Reading the interface between a minibinder and a Vibrio lipolytic protein

The surface the binder covers is a largely helical patch of a lipolytic protein from Vibrio caribbeanicus, where leucines and a phenylalanine lie among charged and polar side chains. The binder is a 66-residue minibinder built from three helices. Every structure and binding effect described here is inferred by computation, and none has been observed in an experiment.

The target sequence is: MKKLLILSVFLTYGLNFHYFNGELRKLKSFAINEQNFYKKIDEGIKHRVPSENPSVVFLGDSIMSGLRNHDLSLSNNVENWAIAGDTSKLLLERLLEYDLQGIQSIHLMIGINDLGRNASVEEVITNLNFIIDLLSLCQCEILLYNVLYTDGISRNNDIILQLNSLIDDLAELKSIKTVDLNWFVSEGEQLKSKYTNDGLHLNQSGYELWINKLILK

The starting binder sequence is: MEEIKKALEKISPPSYAKKIEIIIKILEYYIKDYKKKGGGDSKEKVKELIKLYKKAKKILKSIKKK

This is the structural model for those sequences.
């Protein structure tokens, strides 16, 4: 009796161990594939050759990256330089190596991941100031987006409001346009549940609204 | 840091002088910020940033002499 129970425990442990290692390999493979995707994006930008057709560039984190899943139907060459998880500091660092020739306009949204890592709004604005100075070398149109509000659980919307006030001040100082997607997808300082499945990222309806109201208009 | 090093290595034509001026301002900010915050390896990071800063200033001076 006791030997059979002990043997049964060892067999169960062995089966659970093999199953767990299988799931761990799937998670590692997924993470490696995502890193390889964004590494390829970054390397491609570093070695880009400007197109004869001027580019519309999307720059930021996962929120901007989500535009890759949608047909924008623009006549311009569309380049998406977004990297999921980017902070303003990480974006500033990689931007130093990029060639900004052949660009008609740049759509920039960044800062939500900085706040998720407890960066101050002042740190974000300082990095944005340097980012805008570098982007201005393109001699093209720069559209600085306000950061999206969240469901209030994922990030503190009062801090996002403070950041967006400073973003508006920075855009005025730099004489560049602002874009406020919150006007369409939020009510007050709250992202509408209709436009998100997780309280932080836009769903398909949110992206369709963005594209039709602000990109294709 | 590595992105700053690579950016400085690509600089050759006079048309990049404005980019070097921006890089110098970035380096000045981070040198000051790392000195203020302190911490474990901030001395080493400050030394690296000062080396890049001196290199950036030499490149800018060379470009402006032409």
């Amino acid at each position: 009796m006791k030997k059979l129970l002990i043997l049964s425990v060892f067999l169960t442990y062995g089966l659970n161990f093999h199953y767990f290692n299988g799931e761990l390999r799937k998670l590692k493979s997924f993470a490696i594939n995502e890193q390889n995707f964004y590494k390829k994006i970054d390397e491609g930008i570093k070695h880009r050759v400007p197109s004869e057709n001027p580019s519309v560039v999307f720059l930021g984190d996962s929120i901007m990256s989500g535009l890759r899943n949608h047909d924008l139907s623009l006549s311009n060459n569309v380049e998406n330089w977004a990297i999921a998880g980017d902070t303003s500091k990480l974006l500033l660092e990689r931007l130093l190596e990029y060639d900004l020739q052949g660009i008609q306009s740049i759509h920039l949204m960044i800062g939500i991941n900085d706040l998720g890592r407890n960066a101050s709004v002042e740190e974000v604005i300082t990095n944005l100031n340097f980012i805008i100075d570098l982007l201005s070398l393109c001699q093209c149109e720069i559209l600085l987006y306000n950061v999206l509000y969240t469901d209030g659980i994922s990030r503190n919307n009062d801090i996002i409001l403070q950041l967006n006030s400073l973003i508006d001040d920075l855009a005025e100082l730099k004489s560049i346009k602002t874009v406020d997607l919150n006007w369409f997808v939020s009510e007050g300082e709250q992202l509408k549940s209709k436009y998100t499945n997780d309280g932080l990222h836009l769903n398909q309806s949110g992206y369709e609204l963005w594209i039709n109201k602000l990109i294709l208009k | 840091m590595e992105e700053i090093k690579k950016a400085l290595e690509k600089i050759s034509p006079p048309s990049y002088a404005k980019k070097i001026e921006i890089i110098i301002k970035i380096l000045e900010y981070y040198i000051k910020d790392y000195k203020k915050k302190g911490g474990g390896d901030s001395k080493e990071k400050v030394k690296e940033l000062i080396k890049l800063y001196k290199k950036a200033k030499k490149i800018l001076k060379s470009i402006k002499k032409k």

At the outset, the binder's first helix lies against target E93, L96 and E97. Its second helix runs from target L137 past F130 to K89. All mutations are in the binder, and each variant is made from the running best and compared with it.

What happens with E to N at position 3, I to V at position 22 and I to L at position 23? The variant is predicted to weaken binding. Binder N3 removes a negative charge beside target E93 and forms a hydrogen bond to target E97, which looks favorable. However, the shorter V22 keeps target D133 and L134 while losing L137, and the binder settles in a different position, although L23 still meets target L96. Poorer hydrophobic fit may outweigh the polar gain. The starting design stays.

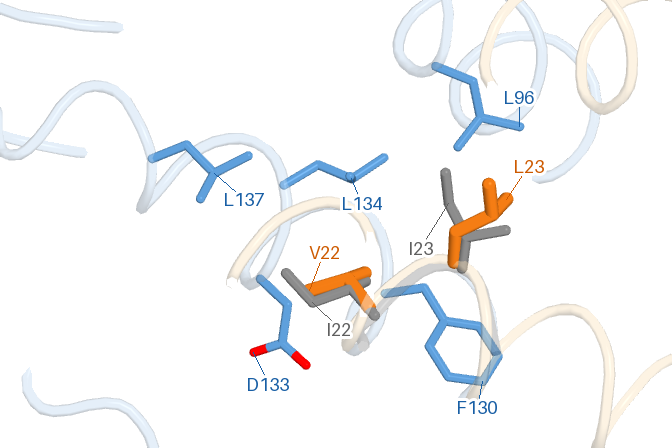
I to V at position 22 and I to L at position 23 near target L96, F130, D133, L134 and L137, with old side chains in gray, new ones in orange and target residues in blue. The close-ups each come from a single predicted structure, whose polar contacts are dashed; the discussion ignores those that don't recur across predictions.

How does the binder fare with K to E at position 18 and I to K at position 23? These mutations are expected to hurt, and are dropped. Binder E18 still touches target L137, and K23 still touches target L96. A lysine can lay its carbon chain against a leucine, but it brings along a charge that prefers water. That may make it a poorer partner than isoleucine, though the charge reversal at position 18 could also contribute.

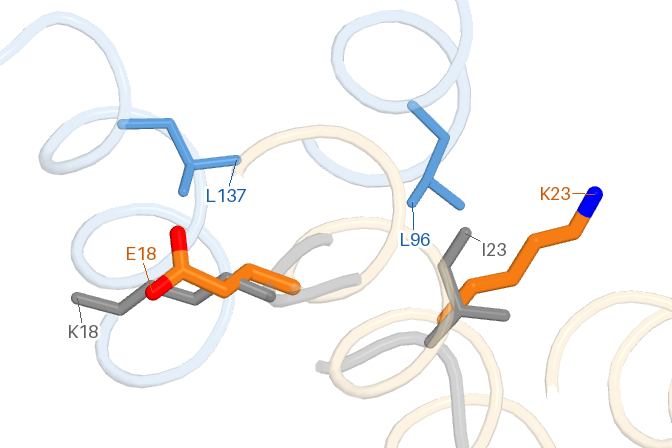
K to E at position 18 and I to K at position 23, with target L96 and L137.

What about E to S at position 3, K to W at position 6 and S to N at position 12? This combination is predicted to improve binding and becomes the running best. Binder E3 held its negative charge near target E93. The small, neutral S3 instead hydrogen bonds to the backbone of target E93 and to E97, and also touches L96. Binder W6 keeps the lysine's contact with target E97 and extends its broad ring to target K46. Position 12, in a loop, has no lasting contact either way. Relieved repulsion and wider coverage are both plausible causes.

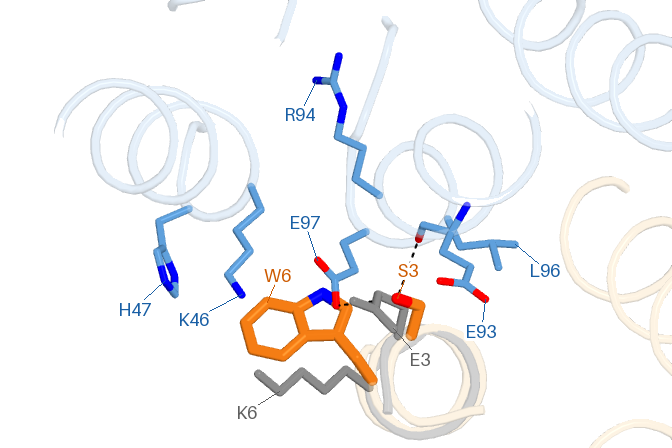
E to S at position 3 and K to W at position 6, with target K46, H47, E93, L96 and E97.

Does anything follow from K to E at position 32, K to E at position 64 and K to A at position 65? Predicted binding is essentially unchanged, so the running best stays. None of these binder positions holds a contact with the target before or after, which fits their tolerance of a sizable change in charge.

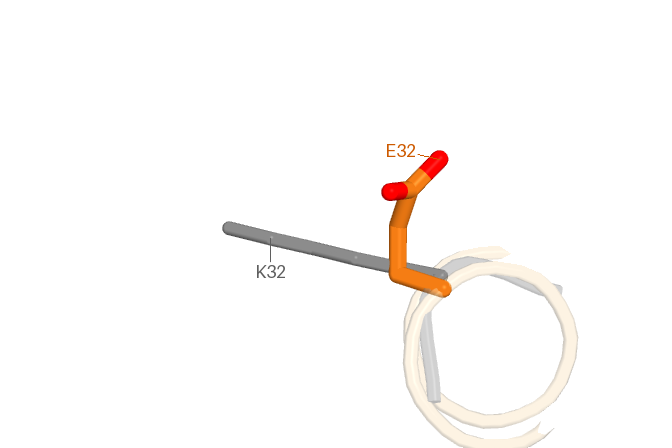
K to E at position 32, with no target residue near enough to be drawn.

Where do K to L at position 19, K to V at position 25 and Y to L at position 29 lead? The variant is far less likely to bind, by the model, and is set aside. It cannot be placed reliably on the target, so only the old contacts are informative. Binder K19 hydrogen bonded to the backbone of target L96 and Y98, which a leucine side chain cannot do. Binder Y29 covered target T126 and F130, while K25 only grazed F130. Losing the lysine's bonds or the tyrosine's ring could each be costly.

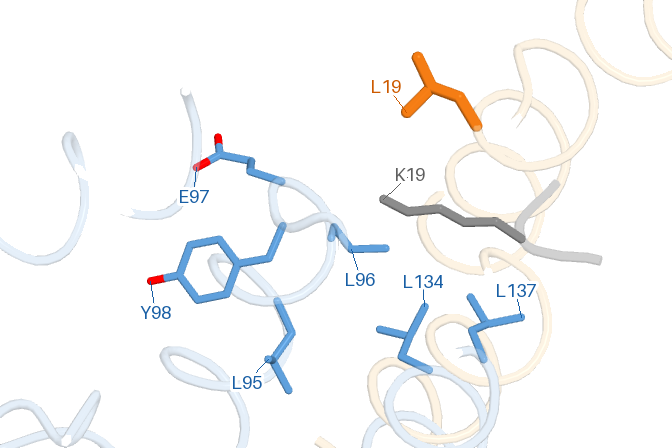
K to L at position 19, laid onto the earlier design's pose, with target L96, Y98, L134 and L137.

What is the effect of P to S at position 13, K to G at position 25 and K to E at position 32? Together they are predicted to boost binding, and all three are carried forward. Binder positions 13 and 32 stay clear of the target, and G25 only brushes target F130, as the lysine did. Elsewhere, binder Y30 regains a contact with target K89 that was present at the start. The mutated residues' own contacts do not explain the gain.

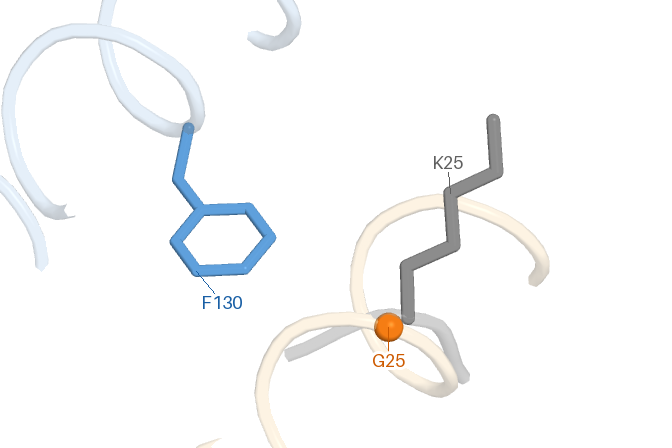
K to G at position 25, with target F130.

And A to L at position 17 with L to I at position 27? The pair is expected to help, and this variant becomes the running best. Neither binder position makes a sustained contact with the target, before or after. The mutations may adjust how the second helix sits within the binder, but the interface itself offers no explanation.

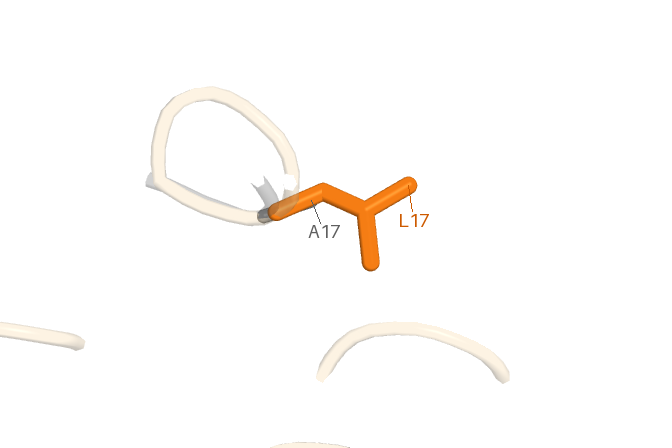
A to L at position 17, with no target residue within drawing range.

What comes of S to H at position 3, W to R at position 6 and G to K at position 25? The model expects about the same binding, and the running best is kept. Binder H3 preserves the serine's hydrogen bonds but loses target L96. Binder R6 trades the tryptophan's contacts with target K46 and H47 for a salt bridge to E97, while bringing its positive charge near K46. Binder K25 again skims target F130. Elsewhere, binder K10 gains hydrogen bonds to the target backbone, while binder I23 and Y30 lose contacts. The gains and losses appear to cancel.

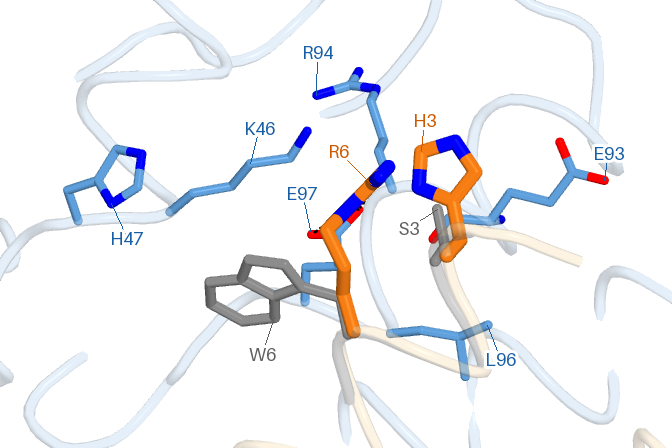
S to H at position 3 and W to R at position 6, with target K46, H47, E93 and E97.

How do S to D at position 3, K to S at position 19 and I to V at position 23 turn out? They are predicted to impair binding severely and are not kept. Binder D3 remains against target E93, L96 and E97, but loses the serine's hydrogen bonds and puts an acid among acids. Binder S19 gives up the bond to the backbone of target L96 and scarcely reaches L137, while V23 hardly meets L96. Each mutation plausibly loosens the hold around this target leucine.

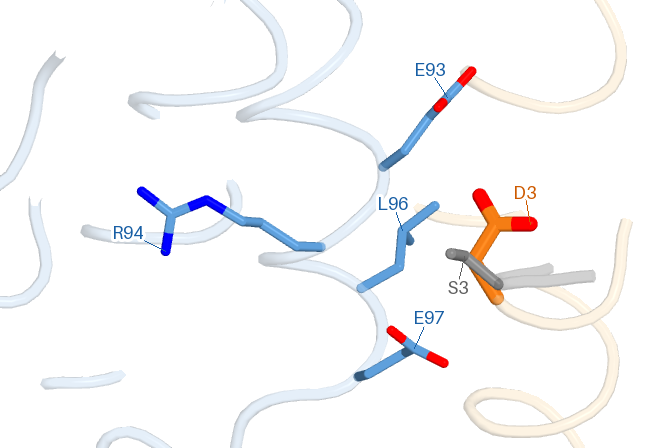
S to D at position 3, with target E93, R94, L96 and E97.

What follows from K to Y at position 18, I to E at position 26 and Y to F at position 29? Predicted binding falls sharply, and the running best stands. The model finds no trustworthy arrangement of the complex. Binder I26 had rested against target L92 and F130, and a glutamate there would be expected to pay heavily for burying its charge. That is a likely cause, but binder K18 beside target L137 and Y29 beside target T126 and F130 change too.

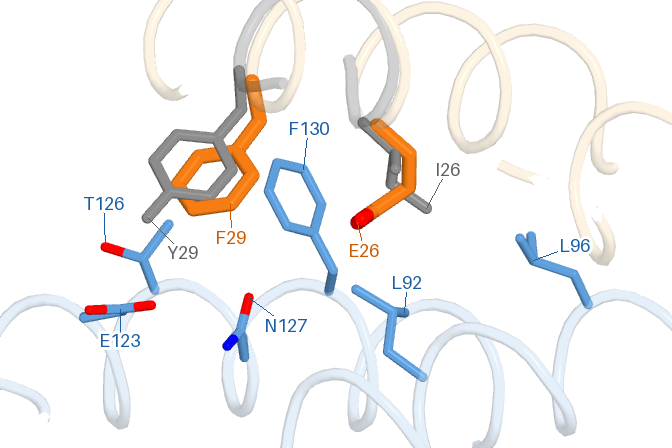
I to E at position 26 and Y to F at position 29, laid onto the earlier design's pose, with target L92, L96, T126 and F130.

What should we expect from A to R at position 7, I to L at position 26 and Y to E at position 34? This variant is predicted to diminish binding greatly and is discarded. Binder A7 sat against target L96, whereas R7 hydrogen bonds to the backbone of target L96 and E97. Binder L26 keeps target L92 and F130 and adds L96. Target K89 loses both its faint contact with binder position 34 and its contact with binder Y30. The new contacts do not account for so large a drop, although arginine may fit poorly where alanine sat.

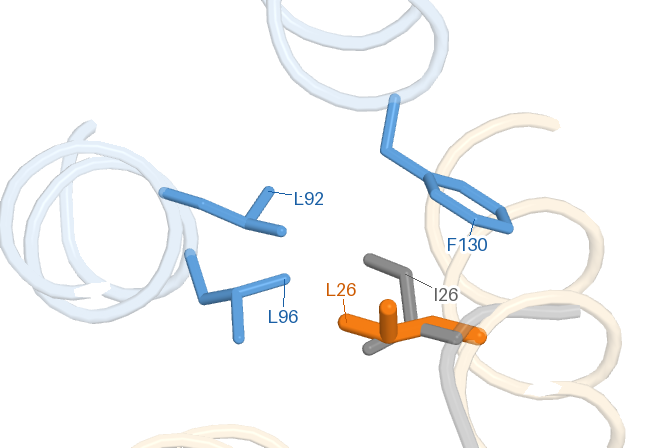
I to L at position 26, with target L92, L96 and F130.

How does the model judge A to E at position 7, Y to L at position 29 and Y to L at position 30? The mutations are expected to hurt badly, and none is retained. No dependable bound structure emerges. Binder A7 had offered target L96 a small nonpolar neighbor, Y29 had covered target T126 and F130, and Y30 had touched target K89 and hydrogen bonded to E93. Leucines supply neither rings nor hydroxyls, and E7 brings another acid toward target E97, so several causes are possible.

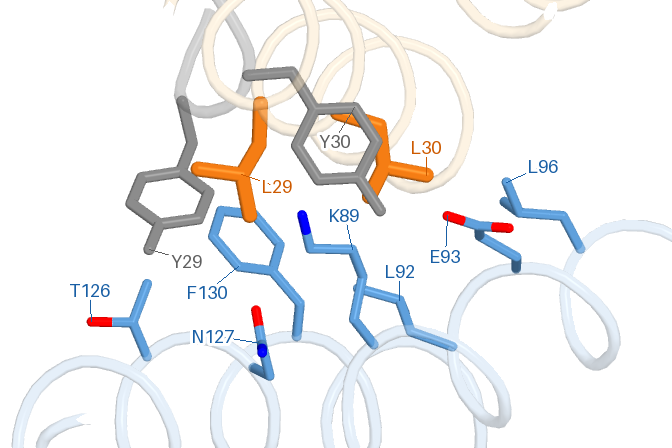
Y to L at positions 29 and 30, with target K89, E93, T126 and F130.

What about S to H at position 3, K to F at position 19 and Y to S at position 29? By the model, the binder becomes much less likely to bind, so the running best remains. Binder H3 touches target E93 and E97, this time without hydrogen bonds. Binder F19 spreads over target L96, L134 and L137 but cannot bond to the L96 backbone. Binder S29 keeps target F130 and loses T126, and binder I23 parts from target L96. Histidine at position 3 appeared earlier in a neutral variant, which points tentatively toward positions 19 and 29.

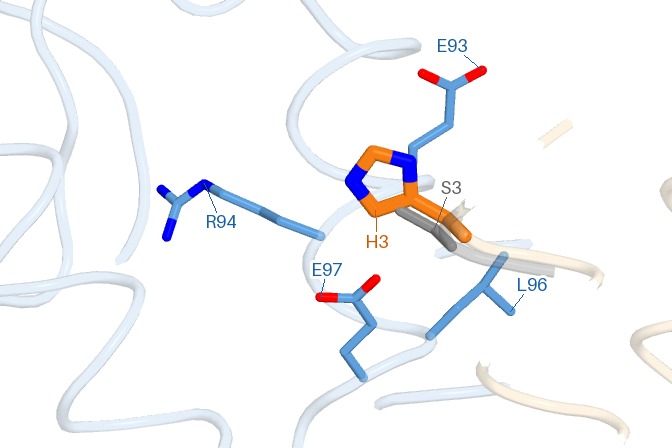
S to H at position 3, with target E93, R94, L96 and E97.

What results from K to V at position 19, G to I at position 25 and Y to W at position 34? The set is predicted to weaken binding considerably and is left behind. Binder V19 loses the bond to the backbone of target L96 and only grazes L137. Binder I25 makes no more of target F130 than glycine did, and W34 loses the tyrosine's faint contact with target K89. The binder moves, and its I23 and Y30 lose their partners. This fits the idea that K19 helps fix the second helix in place.

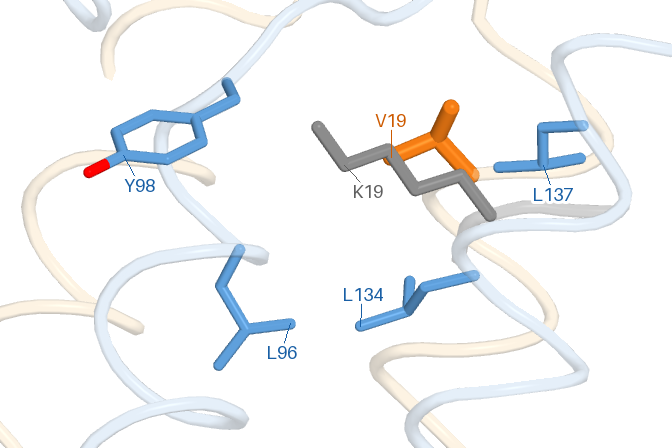
K to V at position 19, with target L96, Y98, L134 and L137.

What happens with S to G at position 3, Y to R at position 29 and K to Q at position 37? The variant is predicted to impair binding and is not adopted. Binder G3 hydrogen bonds to target E93 through its backbone but loses the serine's contacts with target L96 and E97. Binder R29 still lies against target T126 and F130, while Q37 gives up the lysine's salt bridge to target E123. The losses at both ends of the interface may be responsible.

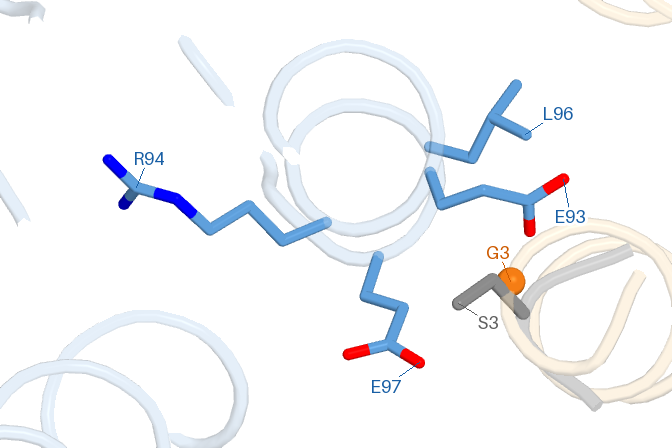
S to G at position 3, with target E93, R94, L96 and E97.

The best design overall is therefore the variant that introduced L17 and I27, which also carries S3, W6, N12, S13, G25 and E32. It is predicted to bind far better than the starting design, and its interface is modelled with confidence.

Its sequence is: MESIKWALEKINSPSYLKKIEIIIGIIEYYIEDYKKKGGGDSKEKVKELIKLYKKAKKILKSIKKK

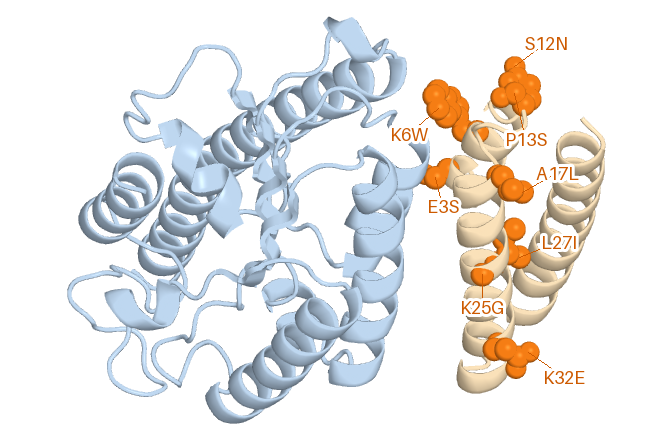
The final complex, with the target in pale blue, the binder in pale orange and side chains that differ from the start as orange spheres.

What does this target want from a binder? Since mutations always came in groups, the lessons rest on patterns. The predictions favor a nonpolar center, with binder I22, I23 and I26 covering target L92, L96, F130, L134 and L137, a small A7 against target L96, and the carbon chain of binder K18 along target L137. They favor lysine at binder position 19, long enough to touch target L137 and able to hydrogen bond to the L96 backbone. Every variant replacing it fares far worse, including those with hydrophobic replacements. They also favor binder Y29 over target T126 and F130, and binder Y30 beside target K89 and E93.

At the edges, the predictions favor a neutral hydrogen-bonding residue such as serine at binder position 3, facing target E93 and E97. Tryptophan suits position 6, though arginine appears workable, and lysine at position 37 pairs with target E123. They argue against acids at binder position 3, charges at positions 7, 23 and 26, shortening the central isoleucines, and replacing Y29 or Y30. Even swaps of isoleucine for leucine at the interface appear only in variants with weaker predicted binding, so additional contacts alone are a poor guide.